The binder covered a patch of β-strands and neighboring loops on a TF-B3 domain-containing protein from Acer, reaching toward a helix at one edge. This surface mixed aromatic and aliphatic side chains with polar and charged ones. The design, a 70-residue minibinder, met it with its first helix and the loop just before it. All structures and binding outcomes described here were computed, and none was tested by experiment.

Target sequence: MALSNFEISKTLTESDVTDKVGLPVKIVAHMIPVLMNGENSVELTAFDIWGKPWQLKYYTRPTGKPCPVLTAGWREYVKEKGVLAGDEFIFSRHQDAGELPYYVIQVKRETVTREEELVAVEVVKSLTPMTFQGEPM

Starting binder: NHHSKSFRQYLIRLQIEQYIEEIAVNKRIGSKKAKRQIKKDIKKILKLLKKLSKKDRKRLMRKLIRVLNQ

The two are predicted to dock like this:
Amino acid sequence: MALSNFEISKTLTESDVTDKVGLPVKIVAHMIPVLMNGENSVELTAFDIWGKPWQLKYYTRPTGKPCPVLTAGWREYVKEKGVLAGDEFIFSRHQDAGELPYYVIQVKRETVTREEELVAVEVVKSLTPMTFQGEPM
Amino acid sequence: NHHSKSFRQYLIRLQIEQYIEEIAVNKRIGSKKAKRQIKKDIKKILKLLKKLSKKDRKRLMRKLIRVLNQ
Repeated sequence: MALSNFEISKTLTESDVTDKVGLPVKIVAHMIPVLMNGENSVELTAFDIWGKPWQLKYYTRPTGKPCPVLTAGWREYVKEKGVLAGDEFIFSRHQDAGELPYYVIQVKRETVTREEELVAVEVVKSLTPMTFQGEPM
Repeated sequence: NHHSKSFRQYLIRLQIEQYIEEIAVNKRIGSKKAKRQIKKDIKKILKLLKKLSKKDRKRLMRKLIRVLNQ
């Protein structure tokens, strides 16, 4: 079956770093073909960029305004990856000709790493009349 | 499991891009520790590039060189 490719992204909110993550509503049209008749959820495997499979569940409510989410397994992903509100979440589907579709899940953080945090402390110290400059090698 | 070659190559491309982003950040930091990490990341990128097509290797190598030169 030929499925549409998609890539959706969002900045995660506090409510997203719990047992479920809200998805941009545009995903609904992409997911309709994978739902069984009368069902509003489907289990799927998404891979992180290192190739680890994550068992997730796509769900959208049966009536009213669409509220698509990923759940079941999302809490485990949040815990293992250390996901935080403010992180950029990316979820995509890809299908090459003649192949099965695959999903990829990714979280990116524009955040100070432990090393950047240590450098920031050193920069603050250098705001006094002493200059600290560790030249890149 | 039946993961296609194109799937594996796609993930490798994403991994390389993440290392390149890390290099860009560490170049901005400029510390001795950051320089060591850049060298490690370059080695990882070069190893991963060997697994990609000629076209993808050229594109990603050009991106890496651009980041290294600023």

At the start, the binder's H3, S6, F7, Y10 and L11 lay over the target's F47, H94, D96, Y102 and V104. Farther along the helix, L14, Q15, Q18 and Y19 met the target loop bearing I49 and W50, while the binder's E21 and I29 reached the target's K108 and E116, respectively. Each mutant was made from, and compared with, the working design, meaning the best sequence up to that point.

## Mutant 1: L11->P

L11->P was predicted to leave the binder holding the target far less tightly. The leucine had rested against the target's V104, and the mutant could not be placed reliably. Proline lacks the backbone NH that a helix needs for hydrogen bonding, so it probably distorted the binding helix as well as removing a hydrophobic contact. L11 stayed.

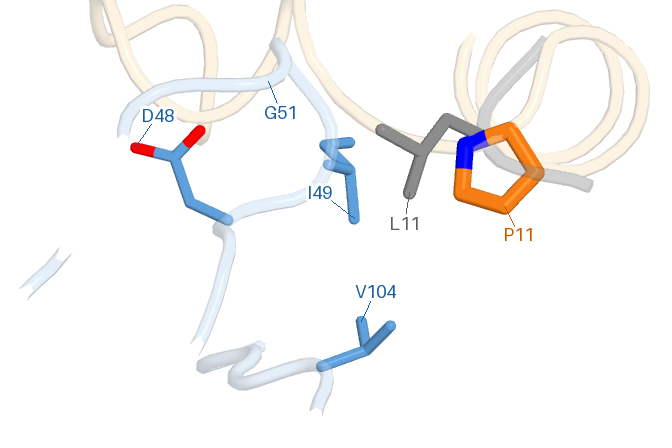
L11->P laid onto the earlier pose, with the old side chain gray, the new one orange, and the target's D48, I49, G51 and V104 blue. Each close-up shows one of several predicted models, with close polar atoms joined by dashes; the description keeps to bonds found in a majority of the models.

## Mutant 2: F7->D

F7->D was expected to lower affinity sharply. The phenylalanine had packed against the target's F47 and Y102, whereas the aspartate mutant settled into no convincing binding position. A short, charged side chain is costly to remove from water and was probably a poor partner for those aromatic rings. F7 was kept.

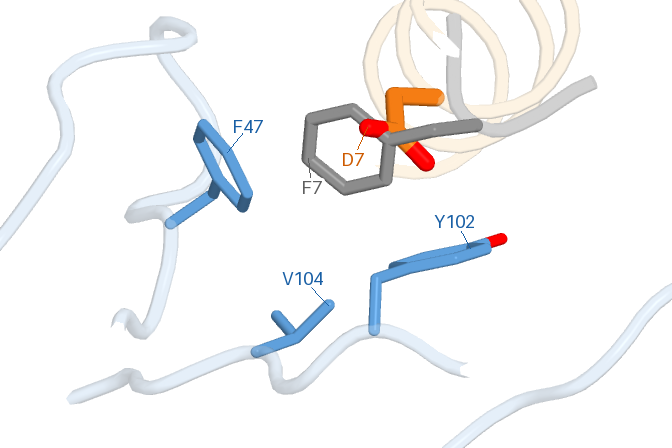
F7->D beside the target's F47, Y102 and V104.

## Mutant 3: Y10->L

For Y10->L, the prediction was much tighter binding. Tyrosine had hydrogen-bonded to the target's H94 and packed against both H94 and V104. Leucine kept only the packing on H94, and the binder shifted. The contacts alone did not explain the gain, though a smaller side chain may have let the helix seat more comfortably. This became the working design.

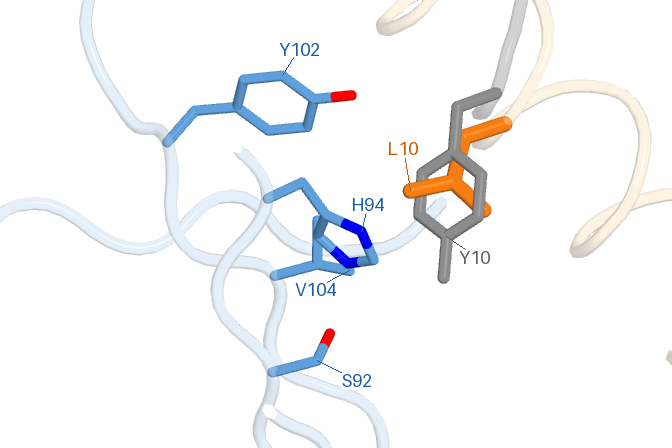
Y10->L with the target's S92, H94, Y102 and V104.

## Mutant 4: F7->Y

With F7->Y, the computed affinity fell. Tyrosine met the target's F47 and Y102 just as phenylalanine had, although the pose moved. Since the partners were unchanged, the cause was uncertain, but the added hydroxyl may have been awkward to accommodate against a largely nonpolar surface. The edit was dropped.

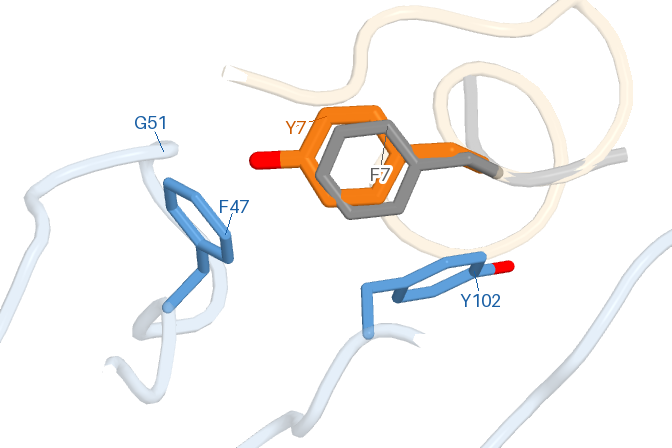
F7->Y near the target's F47, G51 and Y102, with the old binder laid onto the new pose.

## Mutant 5: Q18->H

Under Q18->H, the predicted affinity moved upward. Glutamine had touched the target's I49, while histidine reached both I49 and W50. The binder shifted, and its L14 also came against the target's Q106. A flat imidazole ring plausibly suited the isoleucine and tryptophan better than a flexible amide side chain did. H18 joined L10 in the working design.

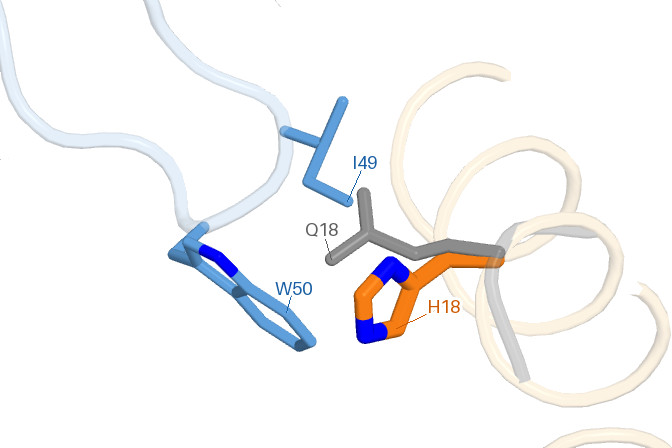
Q18->H at the target's I49 and W50, with the old binder laid onto the new pose.

## Mutant 6: E21->H

With E21->H introduced, the modeled affinity held about steady. Glutamate had leaned on the target's K108 and formed a salt bridge with it. Histidine instead hydrogen-bonded to the backbone of the target's R109 and packed against R109 and E110. In the altered pose, the binder's R28 also bonded to the backbone of that E110. The new interactions may have offset the lost ion pair, and E21 stayed.

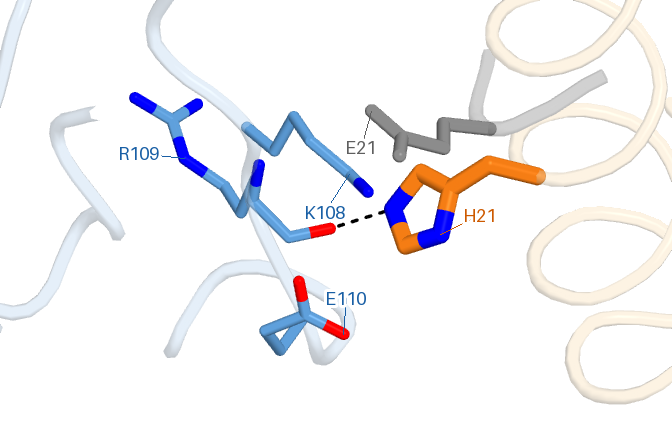
E21->H alongside the target's K108, R109 and E110.

## Mutant 7: F7->V

F7->V left the binder with a weaker predicted grip. Valine still touched the target's Y102 but no longer reached F47. As the binder moved, its H3 met both of those rings and its L11 met Y102, while its E21 stopped packing against the target's K108. The rearrangement apparently could not replace the phenyl ring, and valine is also less at home in a helix. F7 remained.

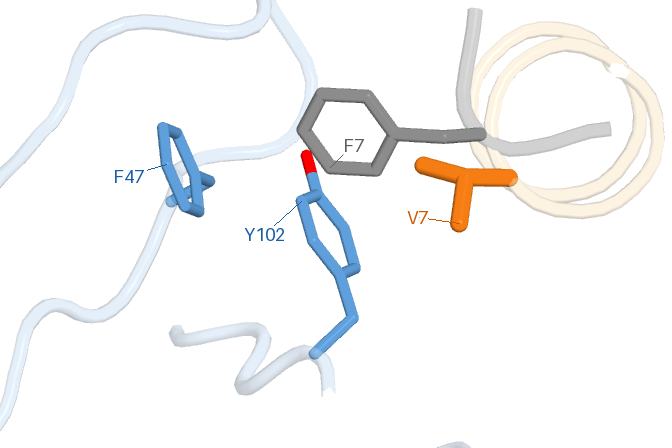
F7->V against the target's F47 and Y102.

## Mutant 8: L68->K

L68->K was expected to leave affinity essentially intact. This position lay in the binder's third helix, where neither leucine nor lysine made lasting contact with the target. The pose shifted, but a charge added away from the interface seemed to matter little. The edit was not carried forward.

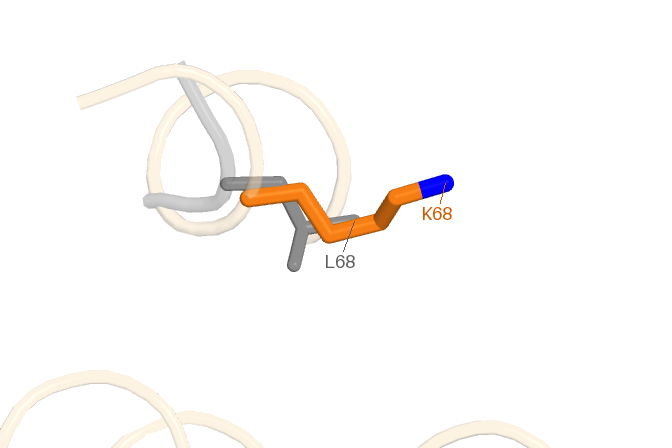
L68->K with the old binder laid onto the new pose and no target residue near enough to draw.

## Mutant 9: F7->Y

As for F7->Y, now tried with H18 present, the model indicated looser binding. The ring again lay against the target's F47 and Y102, and a change in pose brought the binder's R28 onto the target's T111. The same result in a second background strengthened the inference that the hydroxyl was unwelcome here. The working design kept F7.

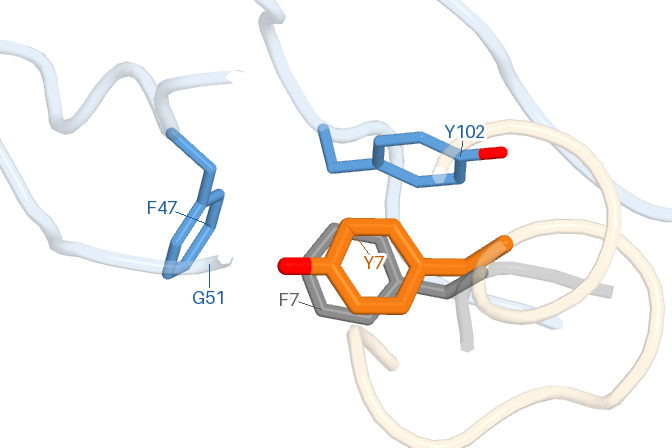
F7->Y among the target's F47, G51 and Y102.

## Mutant 10: S6->L

With S6->L, the predicted affinity stayed roughly where it was. Serine, near the start of the first helix, had hydrogen-bonded to D96 in a target loop. Leucine simply rested against that residue in a shifted pose. An exposed hydrogen bond competes with water, which may explain why packing could stand in for it. S6 was retained.

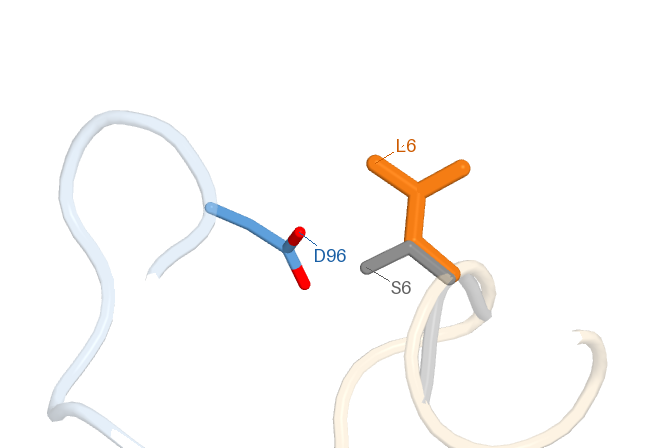
S6->L next to the target's D96, with the old binder laid onto the new pose.

## Mutant 11: L11->A

Under L11->A, the computed affinity moved downward. In the working design, the leucine now packed against the target's I49, which alanine only grazed. The binder repositioned, its S6 hydrogen-bonding to the target's Y102 and its F7 reaching the target's G51 and V104. Because alanine suits helices well, lost hydrophobic bulk was a likelier cause than a damaged helix. L11 stayed.

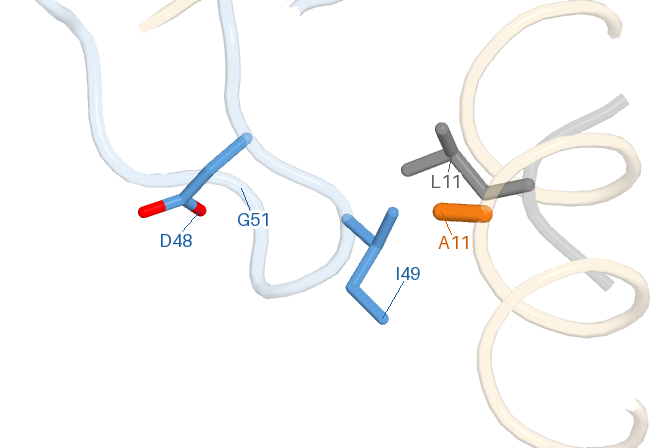
L11->A facing the target's D48, I49 and G51.

## Mutant 12: Q70->F

With Q70->F introduced, the expected affinity was about the same. Neither side chain at the binder's C-terminus engaged the target consistently. The pose changed and the binder's N1 touched the target's F47, without evident benefit. The added ring seemed to have nothing on the target to cover, and the edit was set aside.

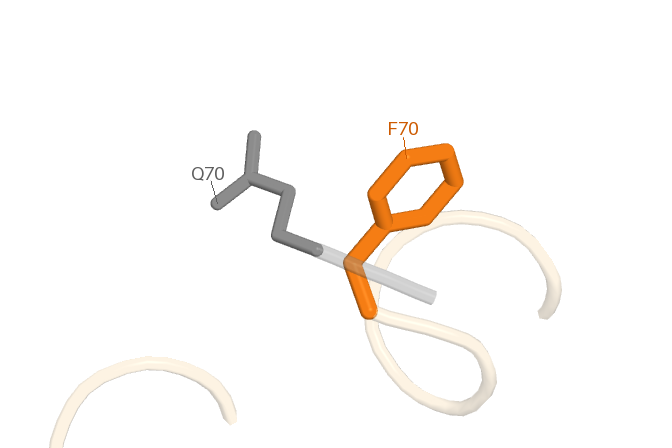
Q70->F, with no target residue close enough to show.

## Mutant 13: L11->E

L11->E was predicted to leave the binder attached much more weakly. Where leucine had covered the target's I49, the glutamate mutant yielded no trustworthy bound arrangement. The penalty exceeded that of alanine, suggesting that a charge beside this hydrophobic residue cost more than a gap did. The working design was unchanged.

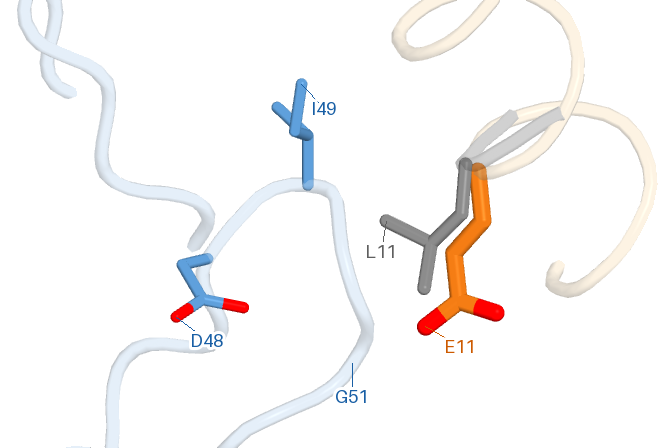
L11->E laid onto the earlier pose, near the target's D48, I49 and G51.

## Mutant 14: V25->L

V25->L was expected to make little difference to affinity. Valine, far along the first helix, had touched V112 in the target's helix, and leucine met the neighboring T111 instead as the binder moved. This looked like an even exchange at the rim of the interface, and V25 was kept.

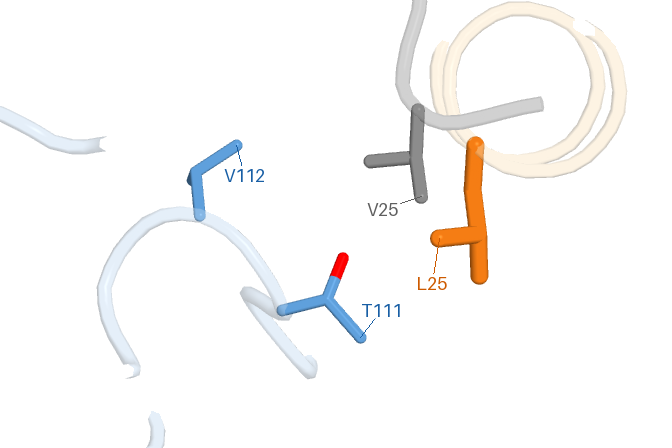
V25->L beside the target's T111 and V112.

## Mutant 15: Q15->K

For Q15->K, the prediction was looser binding. Glutamine had hydrogen-bonded to the backbone of the target's I49 while packing against I49 and W50, and lysine kept only the contact with W50. The binder held its position, so the loss was probably local: the amide had a length and bonding geometry that lysine did not reproduce. Q15 remained.

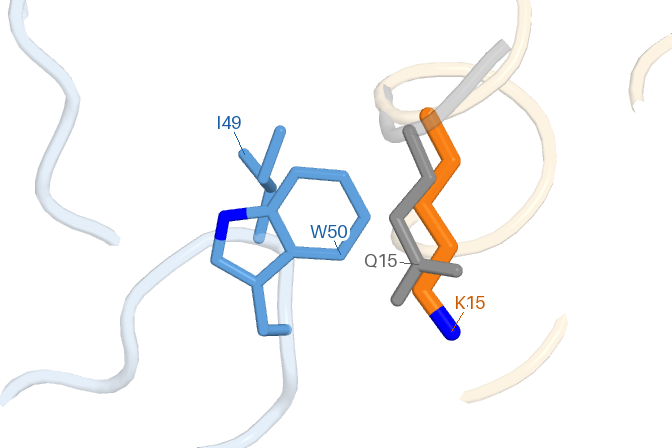
Q15->K at the target's I49 and W50.

## Mutant 16: L14->V

With L14->V, the modeled affinity fell steeply. Leucine had spanned the target's I49 and Q106, but valine reached only I49. The pose shifted, and the binder's Q15 and E21 lost their packing against the target's I49 and K108, respectively. Hydrophobicity alone was apparently not enough, as the shorter, β-branched side chain may have unsettled the seating of the helix. L14 stayed.

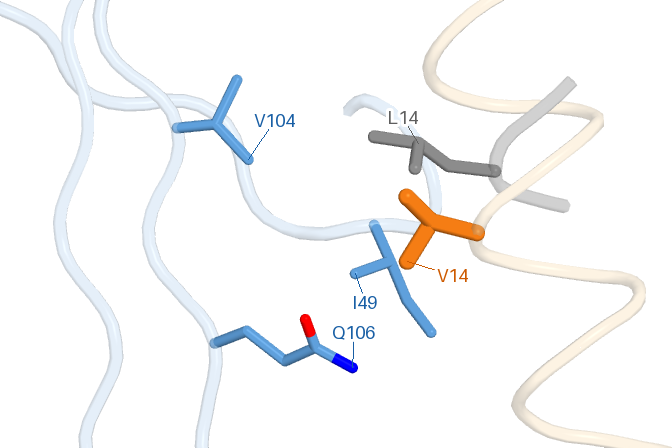
L14->V with the target's I49, V104 and Q106.

## Mutant 17: H18->K

Under H18->K, the predicted affinity moved far downward. Lysine kept histidine's contact with the target's I49 but lost W50, and the displaced binder no longer packed E21 against the target's K108. Glutamine had also missed W50, which supported the idea that a ring suited this site. Lysine's charge may have added to the cost. H18 was kept.

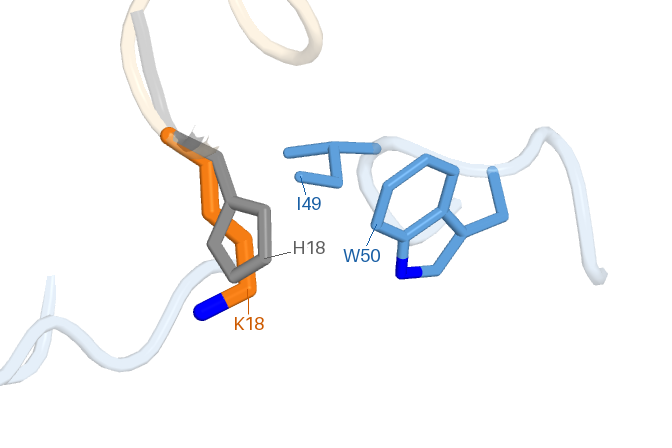
H18->K by the target's I49 and W50, with the old binder laid onto the new pose.

## Mutant 18: Y19->I

With Y19->I introduced, the computed affinity fell. Tyrosine had lain against the target's W50, whereas isoleucine found no consistent partner. The binder moved, and its E21 again lost its packing against the target's K108. Isoleucine probably lacked the reach and flat face needed to meet the tryptophan, and Y19 remained.

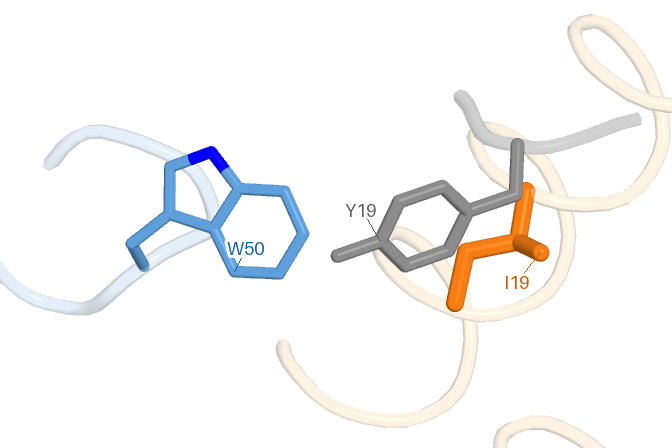
Y19->I near the target's W50.

## Mutant 19: H3->M

H3->M was predicted to leave the binder holding the target more tightly. Histidine, in the N-terminal loop, no longer made a stable contact in the working design, but methionine settled against the target's F47 and G51. In the new pose, the binder's S4 gained packing and a backbone hydrogen bond with the target's Y102, and its F7 reached the target's V104.

The binder's L14 and E21 gave up packing against the target's Q106 and K108, respectively. A flexible, nonpolar side chain may have anchored the loop well enough to outweigh those losses. M3 entered the working design.

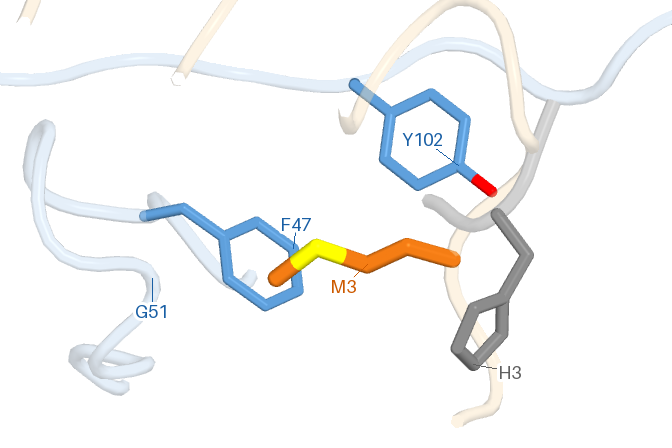
H3->M with the target's F47, G51 and Y102.

## The resulting design

The best design carried H3->M, Y10->L and Q18->H. It had a confidently modeled interface and was predicted to bind far more tightly than the starting binder.

Final binder: NHMSKSFRQLLIRLQIEHYIEEIAVNKRIGSKKAKRQIKKDIKKILKLLKKLSKKDRKRLMRKLIRVLNQ

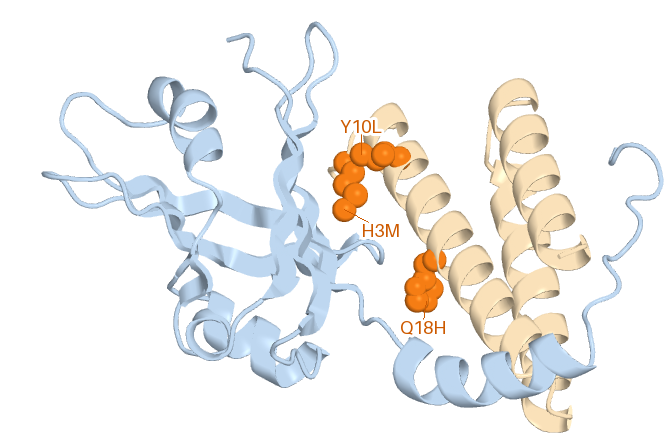
The whole final complex, with the target pale blue, the binder pale orange, and side chains that differ from the start as orange spheres.

## What the target wanted

The predictions favored close coverage of two neighboring hydrophobic patches. At the target's F47 and Y102, binder position 7 did best with phenylalanine, ahead of tyrosine, valine and especially aspartate, and methionine at position 3 extended the coverage. Nearby, against the target's H94, leucine was strongly preferred to tyrosine at binder position 10, even at the price of a hydrogen bond.

Around the target's I49 and W50, the favored binder side chains were leucines at 11 and 14, a glutamine at 15 that bonded to the target's backbone, and rings at 18 and 19, namely histidine and tyrosine. Binder positions 6, 21 and 25 at the margins, and 68 and 70 off the interface, each tolerated the one alternative tried. The salt bridge from the binder's E21 to the target's K108 survived in the final design but appeared replaceable.

The predictions argued against proline within the binding helix, against the charged side chains tried at binder positions 7, 11, 15 and 18, and against trimming those at 7, 11, 14 and 19.